Q: The target is a Grx4 family monothiol glutaredoxin from a Marinimicrobia bacterium.

Target sequence: MVFIKGTKEMPMCGFSATVVNILNMYNLDYEFTNVLEDPNIRLKLSEFSNWPTIPQLFHNGELIGGCDITVELHNSGELKKIFEQ

Starting antibody Fv, with heavy (H:) and light (L:) chains each numbered sequentially: VH: QVQLVQSGAEVKKPGSSVKVSCKASGYSIEFYSMHWVRQAPGQGLEWIGYIVAFFGNEEYNQKFKDKATITADESTNTAYMELSSLRSEDTAVYYCARDSEDRTYWGQGTLVTVSS VL: DIQMTQSPSTLSASVGDRVTITCSASSSEYDLHWYQQKPGKAPKLLIYTNENLASGVPARFSGSGSGTEFTLTISSLQPDDFATYYCHQRVFDRMTFGQGTKVEVK

Folding the sequences together gives this model.
Amino acid sequence: MVFIKGTKEMPMCGFSATVVNILNMYNLDYEFTNVLEDPNIRLKLSEFSNWPTIPQLFHNGELIGGCDITVELHNSGELKKIFEQ
Amino acid sequence: QVQLVQSGAEVKKPGSSVKVSCKASGYSIEFYSMHWVRQAPGQGLEWIGYIVAFFGNEEYNQKFKDKATITADESTNTAYMELSSLRSEDTAVYYCARDSEDRTYWGQGTLVTVSS
Amino acid sequence: DIQMTQSPSTLSASVGDRVTITCSASSSEYDLHWYQQKPGKAPKLLIYTNENLASGVPARFSGSGSGTEFTLTISSLQPDDFATYYCHQRVFDRMTFGQGTKVEVK
């Protein structure tokens, strides 16, 4: 699950676009939520995760991180390992 | 540590062009937006445009669309901005910046002086 | 396009004063950020996403507001705080900046 601004087909910010583009490199069937559809989604998400910014990437119910962490994990090869579990 | 180091100051004549470099270290420029922002003497901050090297995304402030060209070279981890047809009002400090959700990293600035 | 107006343009203050700077945005859709800039230096991020302190920013700085009206507050002005402050929004990937507020010695 990834929480983004916009959709997988039309991200509405550069940070969301970067995460979506990276995830698409792995050919994953992942779910998304567009936080722009309802401001309460973002508020409740950020309270739950203790993470104030969008995007937010989750794997098996656990926050992986936002854009910067996703890129770092991709570049190190760690993101591939996470998805193989 | 993330650092952005820009090329040195330039003095140019009207009608010429200049290419400012921004070399990144401590991260790969590949997936991050690299922005260019200028500040004329005594003035505010003015956004010029950005590039994301890997995805080929780029966008310009409409004011600079025919003046600035932003490029990136992933093999040298360096972004560039070229300004054409320089005029005296293009005299400014030009910054590169890596944008992020909770922080930004800025180059030291490059003074471009356009005088006859 | 997004237009942001800061108030005041210039502010004279003394060390120890409570300083308040406002930013009005033309749209309620975007998060608001604050930068500090000293002469001859690159801008420094103070507040991101309306109210969150950037790393290393002293606790005397705070951001508040929502929608179209935002405030940067310095609870007790220090000598290091004389600078120009800019509000900033991203419109998709475009950076926009307010015109700036110069905080100077009274």
């Amino acid at each position: 699950m990834v929480f983004i601004k916009g959709t997988k087909e039309m991200p509405m910010c550069g940070f969301s676009a970067t995460v979506v583009n990276i995830l698409n490199m792995y050919n994953l069937d992942y779910e998304f939520t567009n936080v722009l559809e309802d401001p309460n989604i973002r508020l409740k998400l950020s309270e739950f995760s203790n993470w104030p910014t969008i995007p937010q990437l989750f794997h098996n119910g656990e926050l992986i991180g936002g854009c910067d962490i996703t890129v770092e994990l991709h570049n190190s090869g760690e993101l591939k390992k996470i998805f193989e579990q | 540590q993330v650092q952005l180091v820009q090329s040195g100051a330039e003095v140019k004549k009207p009608g010429s062009s200049v290419k400012v470099s921004c070399k990144a270290s401590g991260y790969s420029i590949e997936f991050y937006s690299m922005h260019w922002v200028r500040q004329a003497p005594g003035q505010g901050l003015e956004w010029i445009g950005y590039i994301v090297a890997f995805f080929g995304n780029e966008e310009y402030n409409q004011k600079f669309k025919d003046k600035a060209t932003i490029t990136a070279d992933e093999s040298t981890n360096t972004a560039y901005m070229e300004l054409s047809s320089l005029r005296s009002e293009d005299t400014a400090v030009y910054y590169c910046a890596r944008d992020s959700e909770d922080r930004t990293y800025w180059g030291q600035g490059t003074l471009v002086t356009v005088s006859s | 396009d997004i237009q942001m107006t800061q108030s005041p343009s210039t502010l004279s203050a003394s060390v120890g004063d409570r300083v308040t700077i406002t930013c009005s945005a033309s749209s309620s859709e975007y998060d608001l950020h604050w930068y500090q800039q000293k002469p001859g230096k690159a801008p420094k991020l103070l507040i991101y996403t309306n109210e969150n302190l950037a790393s290393g920013v002293p606790a005397r700085f705070s951001g508040s507001g929502s929608g179209t009206e935002f405030t940067l507050t310095i609870s007790s002005l220090q000598p290091d705080d004389f600078a120009t402050y800019y509000c900033h929004q991203r419109v998709f990937d475009r950076m926009t900046f307010g015109q700036g507020t110069k905080v100077e010695v009274k």

A: All structures and binding effects here are computed estimates that would need confirming by experiment.

Q: What does the first round, L:Asn52→Tyr in CDR-L2, do?

A: Computed binding stays about the same. Asparagine rests against target Pro52, and so does tyrosine, whose larger ring finds no additional partner. The starting design remains the template, the best design so far, on which each round builds.

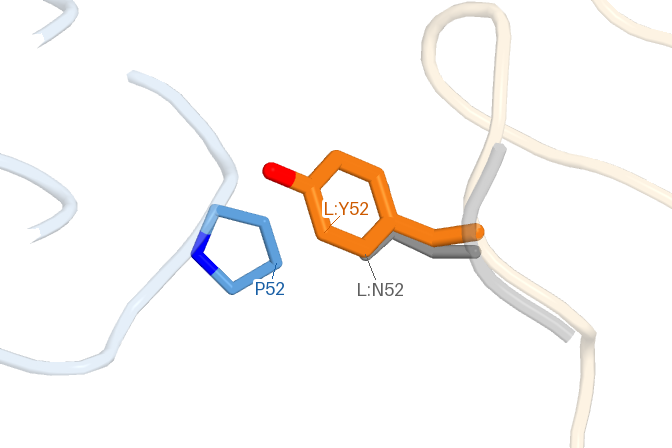
L:Asn52→Tyr beside target Pro52, with the old side chain gray, the new one orange and the target blue. Only one of the repeated predictions is pictured each time, with dashes for its possible hydrogen bonds; the text goes by what most predictions agree on, which may be fewer bonds.

Q: How about L:Arg90→Glu in CDR-L3?

A: It underperforms badly in silico and is dropped. The arginine lies against target Phe15, whereas the glutamate variant cannot be placed reliably on the target. Arginine's long chain and flat, positive tip plausibly suit an aromatic ring better than a shorter, negative side chain does.

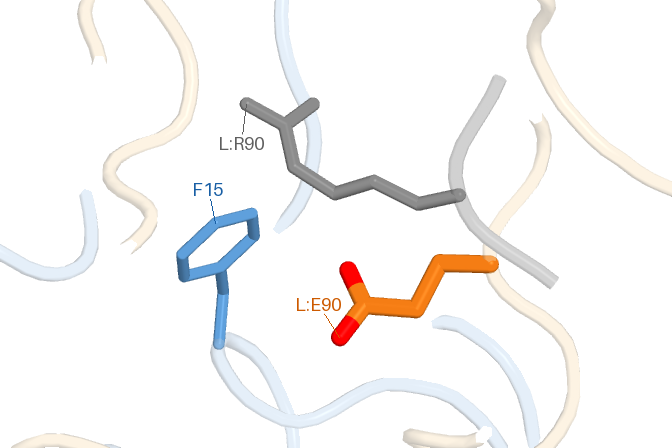
L:Arg90→Glu with target Phe15.

Q: And L:Asn52→Lys/L:Asp93→Leu, in CDR-L2 and CDR-L3?

A: The pair is predicted to impair binding severely, so the template stands. Beforehand, L:Asn52 touches target Pro52 and L:Asp93 hydrogen-bonds to the backbone of target Gly14. Lysine adds a charge and leucine's side chain cannot form that bond, but with no dependable model of the new complex, neither edit can be singled out.

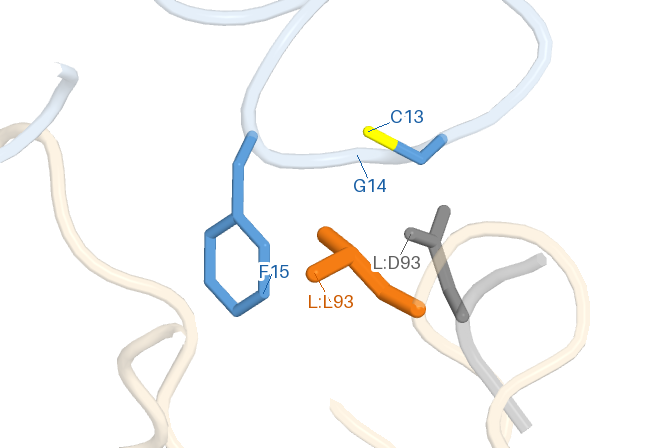
L:Asp93→Leu near target Cys13, Gly14 and Phe15.

Q: What happens with H:Ser100→Asp in CDR-H3?

A: Computed binding goes down sharply, and serine stays. Its hydroxyl hydrogen-bonds to target Asp68, which already has the binder's acidic H:Glu101 and H:Asp102 nearby. Aspartate would replace a hydrogen-bond donor with yet more negative charge. Repulsion is a reasonable inference, though the variant's position on the target is uncertain.

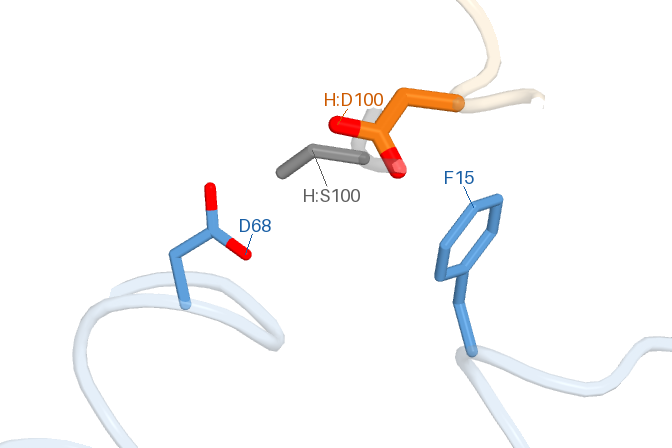
H:Ser100→Asp with target Phe15 and Asp68.

Q: How does H:Phe31→Tyr/H:Tyr32→His in CDR-H1 fare?

A: It outperforms the template in silico, and both edits are carried forward. H:Tyr31 keeps phenylalanine's contacts with Val71, His74 and Asn75 on a target helix, and adds a hydrogen bond to that histidine. H:His32 sits against target Asp68 and Val71, like the tyrosine it replaces. Adding a polar bond while preserving the ring's packing may explain the gain, but the edits are not tested separately.

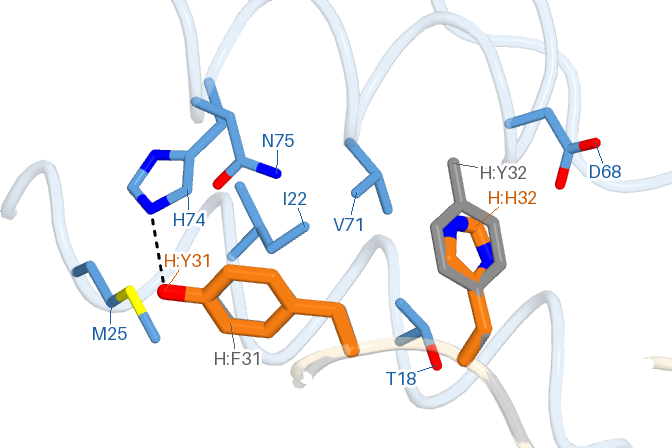
H:Phe31→Tyr/H:Tyr32→His among target residues including Asp68, Val71, His74 and Asn75.

Q: What about H:Asp99→Met/L:Asp31→Trp, in CDR-H3 and CDR-L1?

A: This round brings a large fall in computed binding, and neither edit is kept. In the template, H:Asp99 contacts target Phe15, while L:Asp31 forms salt bridges with target Lys5 and Arg42. Both replacements are bulkier and neutral, and no convincing bound arrangement emerges. Losing the charge pairing is a likely cost, though methionine may contribute too.

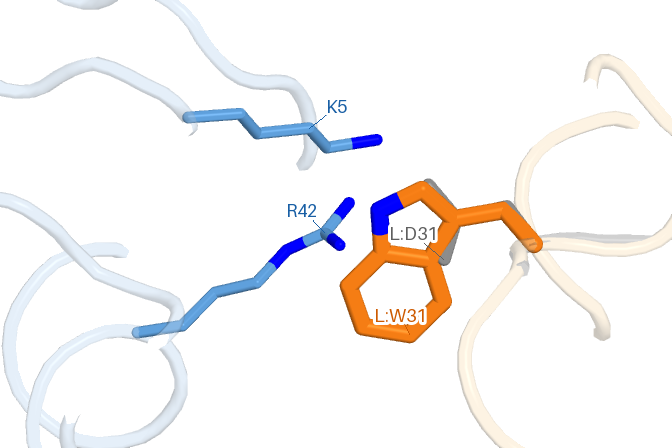
L:Asp31→Trp overlaid on the earlier design's pose, with target Lys5 and Arg42.

Q: Back in CDR-H1, what does H:Tyr31→Ile do?

A: It is predicted to impair binding greatly, so tyrosine remains. Isoleucine cannot make the hydrogen bond to target His74, and the variant has no trustworthy placement. Since phenylalanine also covers target Val71, His74 and Asn75 without that bond, a short, branched side chain probably lacks the reach and flat surface this patch favors.

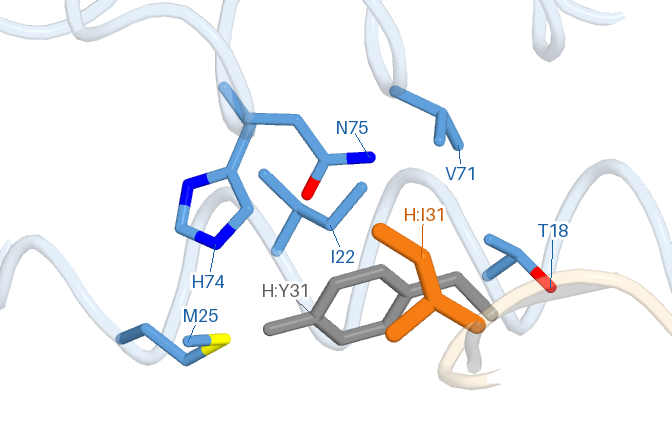
H:Tyr31→Ile with target residues including Val71, His74 and Asn75.

Q: And H:Ser100→Asn in CDR-H3?

A: In silico it underperforms by a wide margin and is discarded. Serine's hydrogen bond to target Asp68 gives way to a complex too uncertain to read. Asparagine is neutral and can donate hydrogen bonds, so charge alone cannot explain both results at this position. The site may simply need serine's small size and hydroxyl geometry.

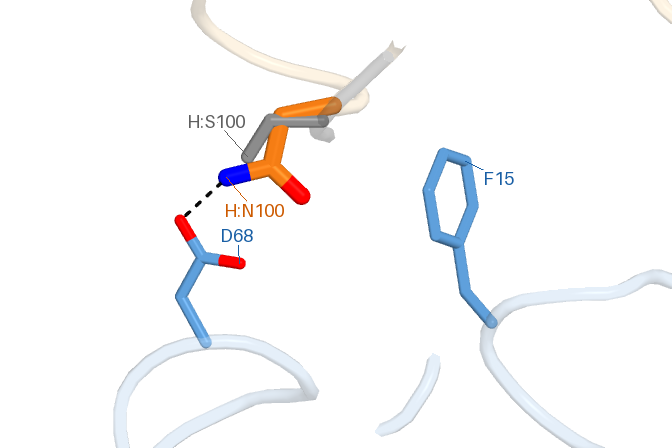
H:Ser100→Asn beside target Phe15 and Asp68.

Q: What comes of H:Phe55→Leu in CDR-H2?

A: Computed binding goes up, making this the new template. Phenylalanine leans on target Asn21 and Met25, while leucine meets Ala17 and Asn21 on the same helical stretch. Neighboring H:Phe54 also gains contact with target Thr18, Asn21 and Ile22. The smaller side chain seems to let the adjacent ring settle more fully against the helix.

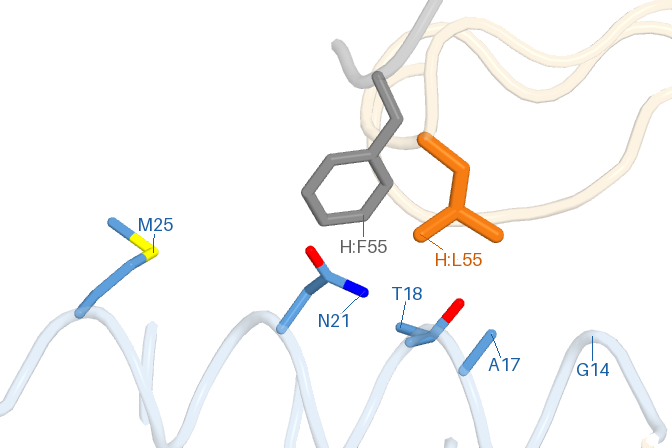
H:Phe55→Leu with target Gly14, Ala17, Thr18, Asn21 and Met25.

Q: How about L:Asp31→Tyr/L:Phe92→Leu, in CDR-L1 and CDR-L3?

A: Together they are predicted to impair binding heavily, and the template is unchanged. Tyrosine touches and hydrogen-bonds to target Arg42, but aspartate's salt bridges to that residue and target Lys5 are gone. Leucine only grazes target Met12, where phenylalanine makes a proper contact. H:Glu101 also loses a hydrogen bond to the backbone of target Asp68. Lost charge pairing and thinner packing could both matter.

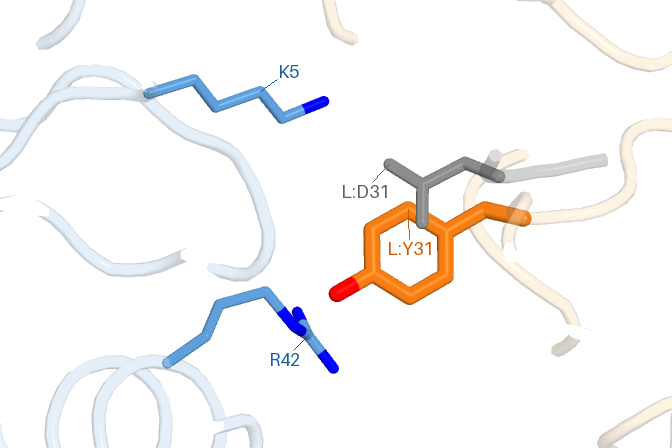
L:Asp31→Tyr next to target Lys5 and Arg42.

Q: What is the result of L:Asn52→Tyr/L:Asp93→Phe?

A: This pair outperforms the template in silico and joins it. L:Tyr52 keeps the contact with target Pro52. L:Phe93 trades aspartate's backbone hydrogen bond to target Gly14 for packing against Gly14 and Phe15. Next door, L:Phe92 gains a backbone-to-backbone hydrogen bond with target Gly14 and contact with target Ala17, although H:Phe54 loses target Thr18.

Because L:Asn52→Tyr alone changes little on the starting design, phenylalanine is the likelier contributor, perhaps through its broad ring, but it is never tested alone.

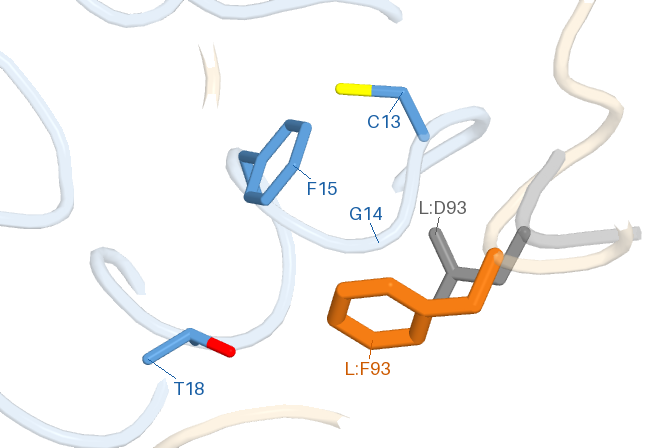
L:Asp93→Phe with target Cys13, Gly14, Phe15 and Thr18.

Q: And H:Ser28→Pro/L:Tyr30→Asp, in CDR-H1 and CDR-L1?

A: Computed binding is essentially unchanged, and the edits are not adopted. Neither original residue holds a lasting contact with the target. Proline just brushes target Asn75, and aspartate remains unengaged, as fits positions at the rim. L:Phe92 loses its contact with target Met12 without an evident net cost.

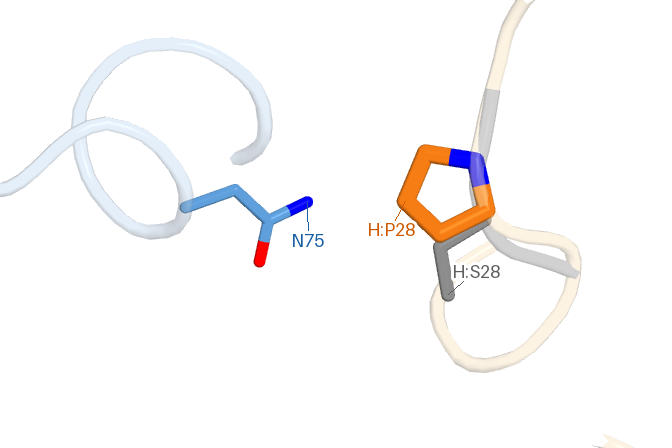
H:Ser28→Pro near target Asn75.

Q: What does H:Val52→Tyr in CDR-H2 do?

A: It underperforms in silico, so valine stays. Valine has no consistent target partner, while tyrosine presses against target Thr18 and hydrogen-bonds to it. Meanwhile, H:His32 loses contact with target Val71. The larger ring may buy its local contacts by disturbing the heavy chain's fit elsewhere.

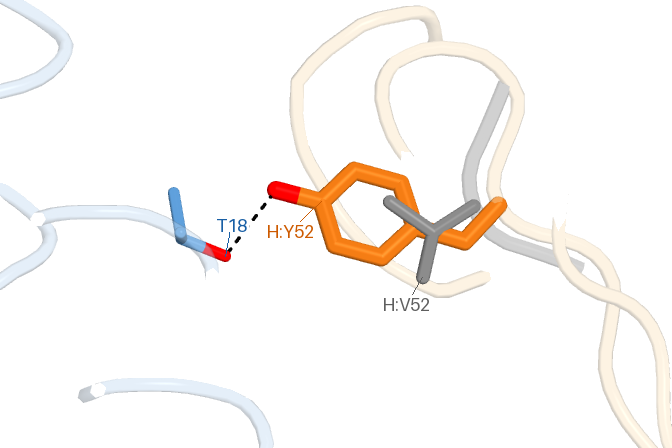
H:Val52→Tyr beside target Thr18.

Q: What about the combination H:Val52→Tyr/L:Arg90→Glu?

A: Computed binding goes down steeply, and the pair is set aside. Tyrosine again gains packing and a hydrogen bond at target Thr18, but glutamate does not maintain arginine's contact with target Phe15. H:His32 loses target Val71, and L:Phe92 loses its backbone bond to target Gly14. H:Asp102 no longer sits near the like-charged target Asp68, yet any relief appears insufficient. Comparison with the previous round suggests that glutamate adds its own penalty.

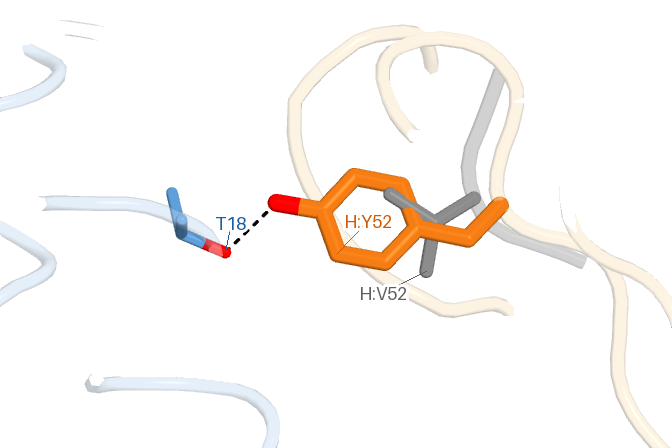
H:Val52→Tyr, from the paired edit, with target Thr18.

Q: And L:Arg90→Glu alone on the current template?

A: It is predicted to impair binding and is not kept. Glutamate makes only glancing contact with target Phe15, again suggesting that arginine suits this ring better. The loss is clear, though less severe than on the starting design.

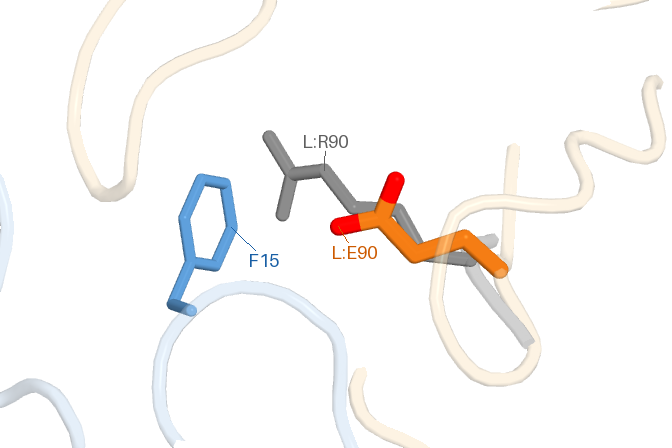
L:Arg90→Glu beside target Phe15.

Q: Which design comes out best overall?

A: The template carrying H:Phe31→Tyr/H:Tyr32→His/H:Phe55→Leu/L:Asn52→Tyr/L:Asp93→Phe. It far outperforms the starting design in silico, and its interface is predicted with confidence.

Final sequence: VH: QVQLVQSGAEVKKPGSSVKVSCKASGYSIEYHSMHWVRQAPGQGLEWIGYIVAFLGNEEYNQKFKDKATITADESTNTAYMELSSLRSEDTAVYYCARDSEDRTYWGQGTLVTVSS VL: DIQMTQSPSTLSASVGDRVTITCSASSSEYDLHWYQQKPGKAPKLLIYTNEYLASGVPARFSGSGSGTEFTLTISSLQPDDFATYYCHQRVFFRMTFGQGTKVEVK

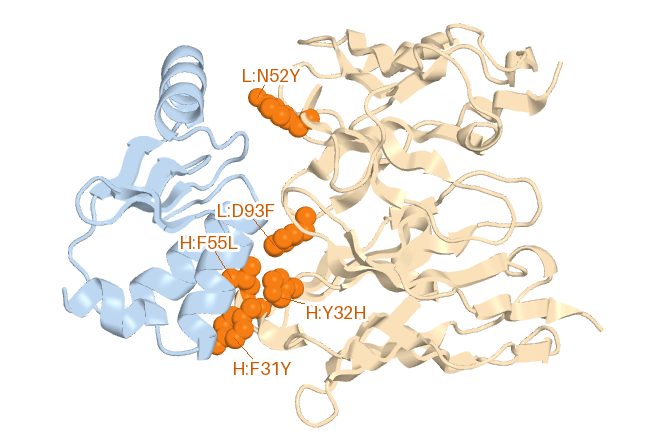
The whole final complex, with the target pale blue, the binder pale orange and side chains that differ from the start as orange spheres.

Q: What does this target want from a binder?

A: On the target's helices, the predictions favor shape-matched packing: an aromatic H:Tyr31 that also hydrogen-bonds to target His74, H:His32 against target Val71, and a modestly sized H:Leu55 beside H:Phe54 along target Ala17 to Met25. Around target Met12 to Phe15, they favor aromatic L:Phe92 and L:Phe93, together with the long L:Arg90.

The modelled polar anchors are acidic L:Asp31, facing target Lys5 and Arg42, and small H:Ser100, bonded to target Asp68. H:Arg98 also forms a salt bridge with that aspartate, H:Glu101 bonds to the backbone of target Cys67 and Asp68, and L:Tyr48 covers target Pro52 and Thr53, though no round tests these three. Asparagine and tyrosine serve about equally at L:52.

The predictions argue against enlarging H:Ser100, removing the ring from H:Tyr31, making L:Arg90 acidic or putting a bulky ring in place of H:Val52. They also disfavor replacing L:Asp31 with a neutral aromatic, although that evidence comes only from paired edits.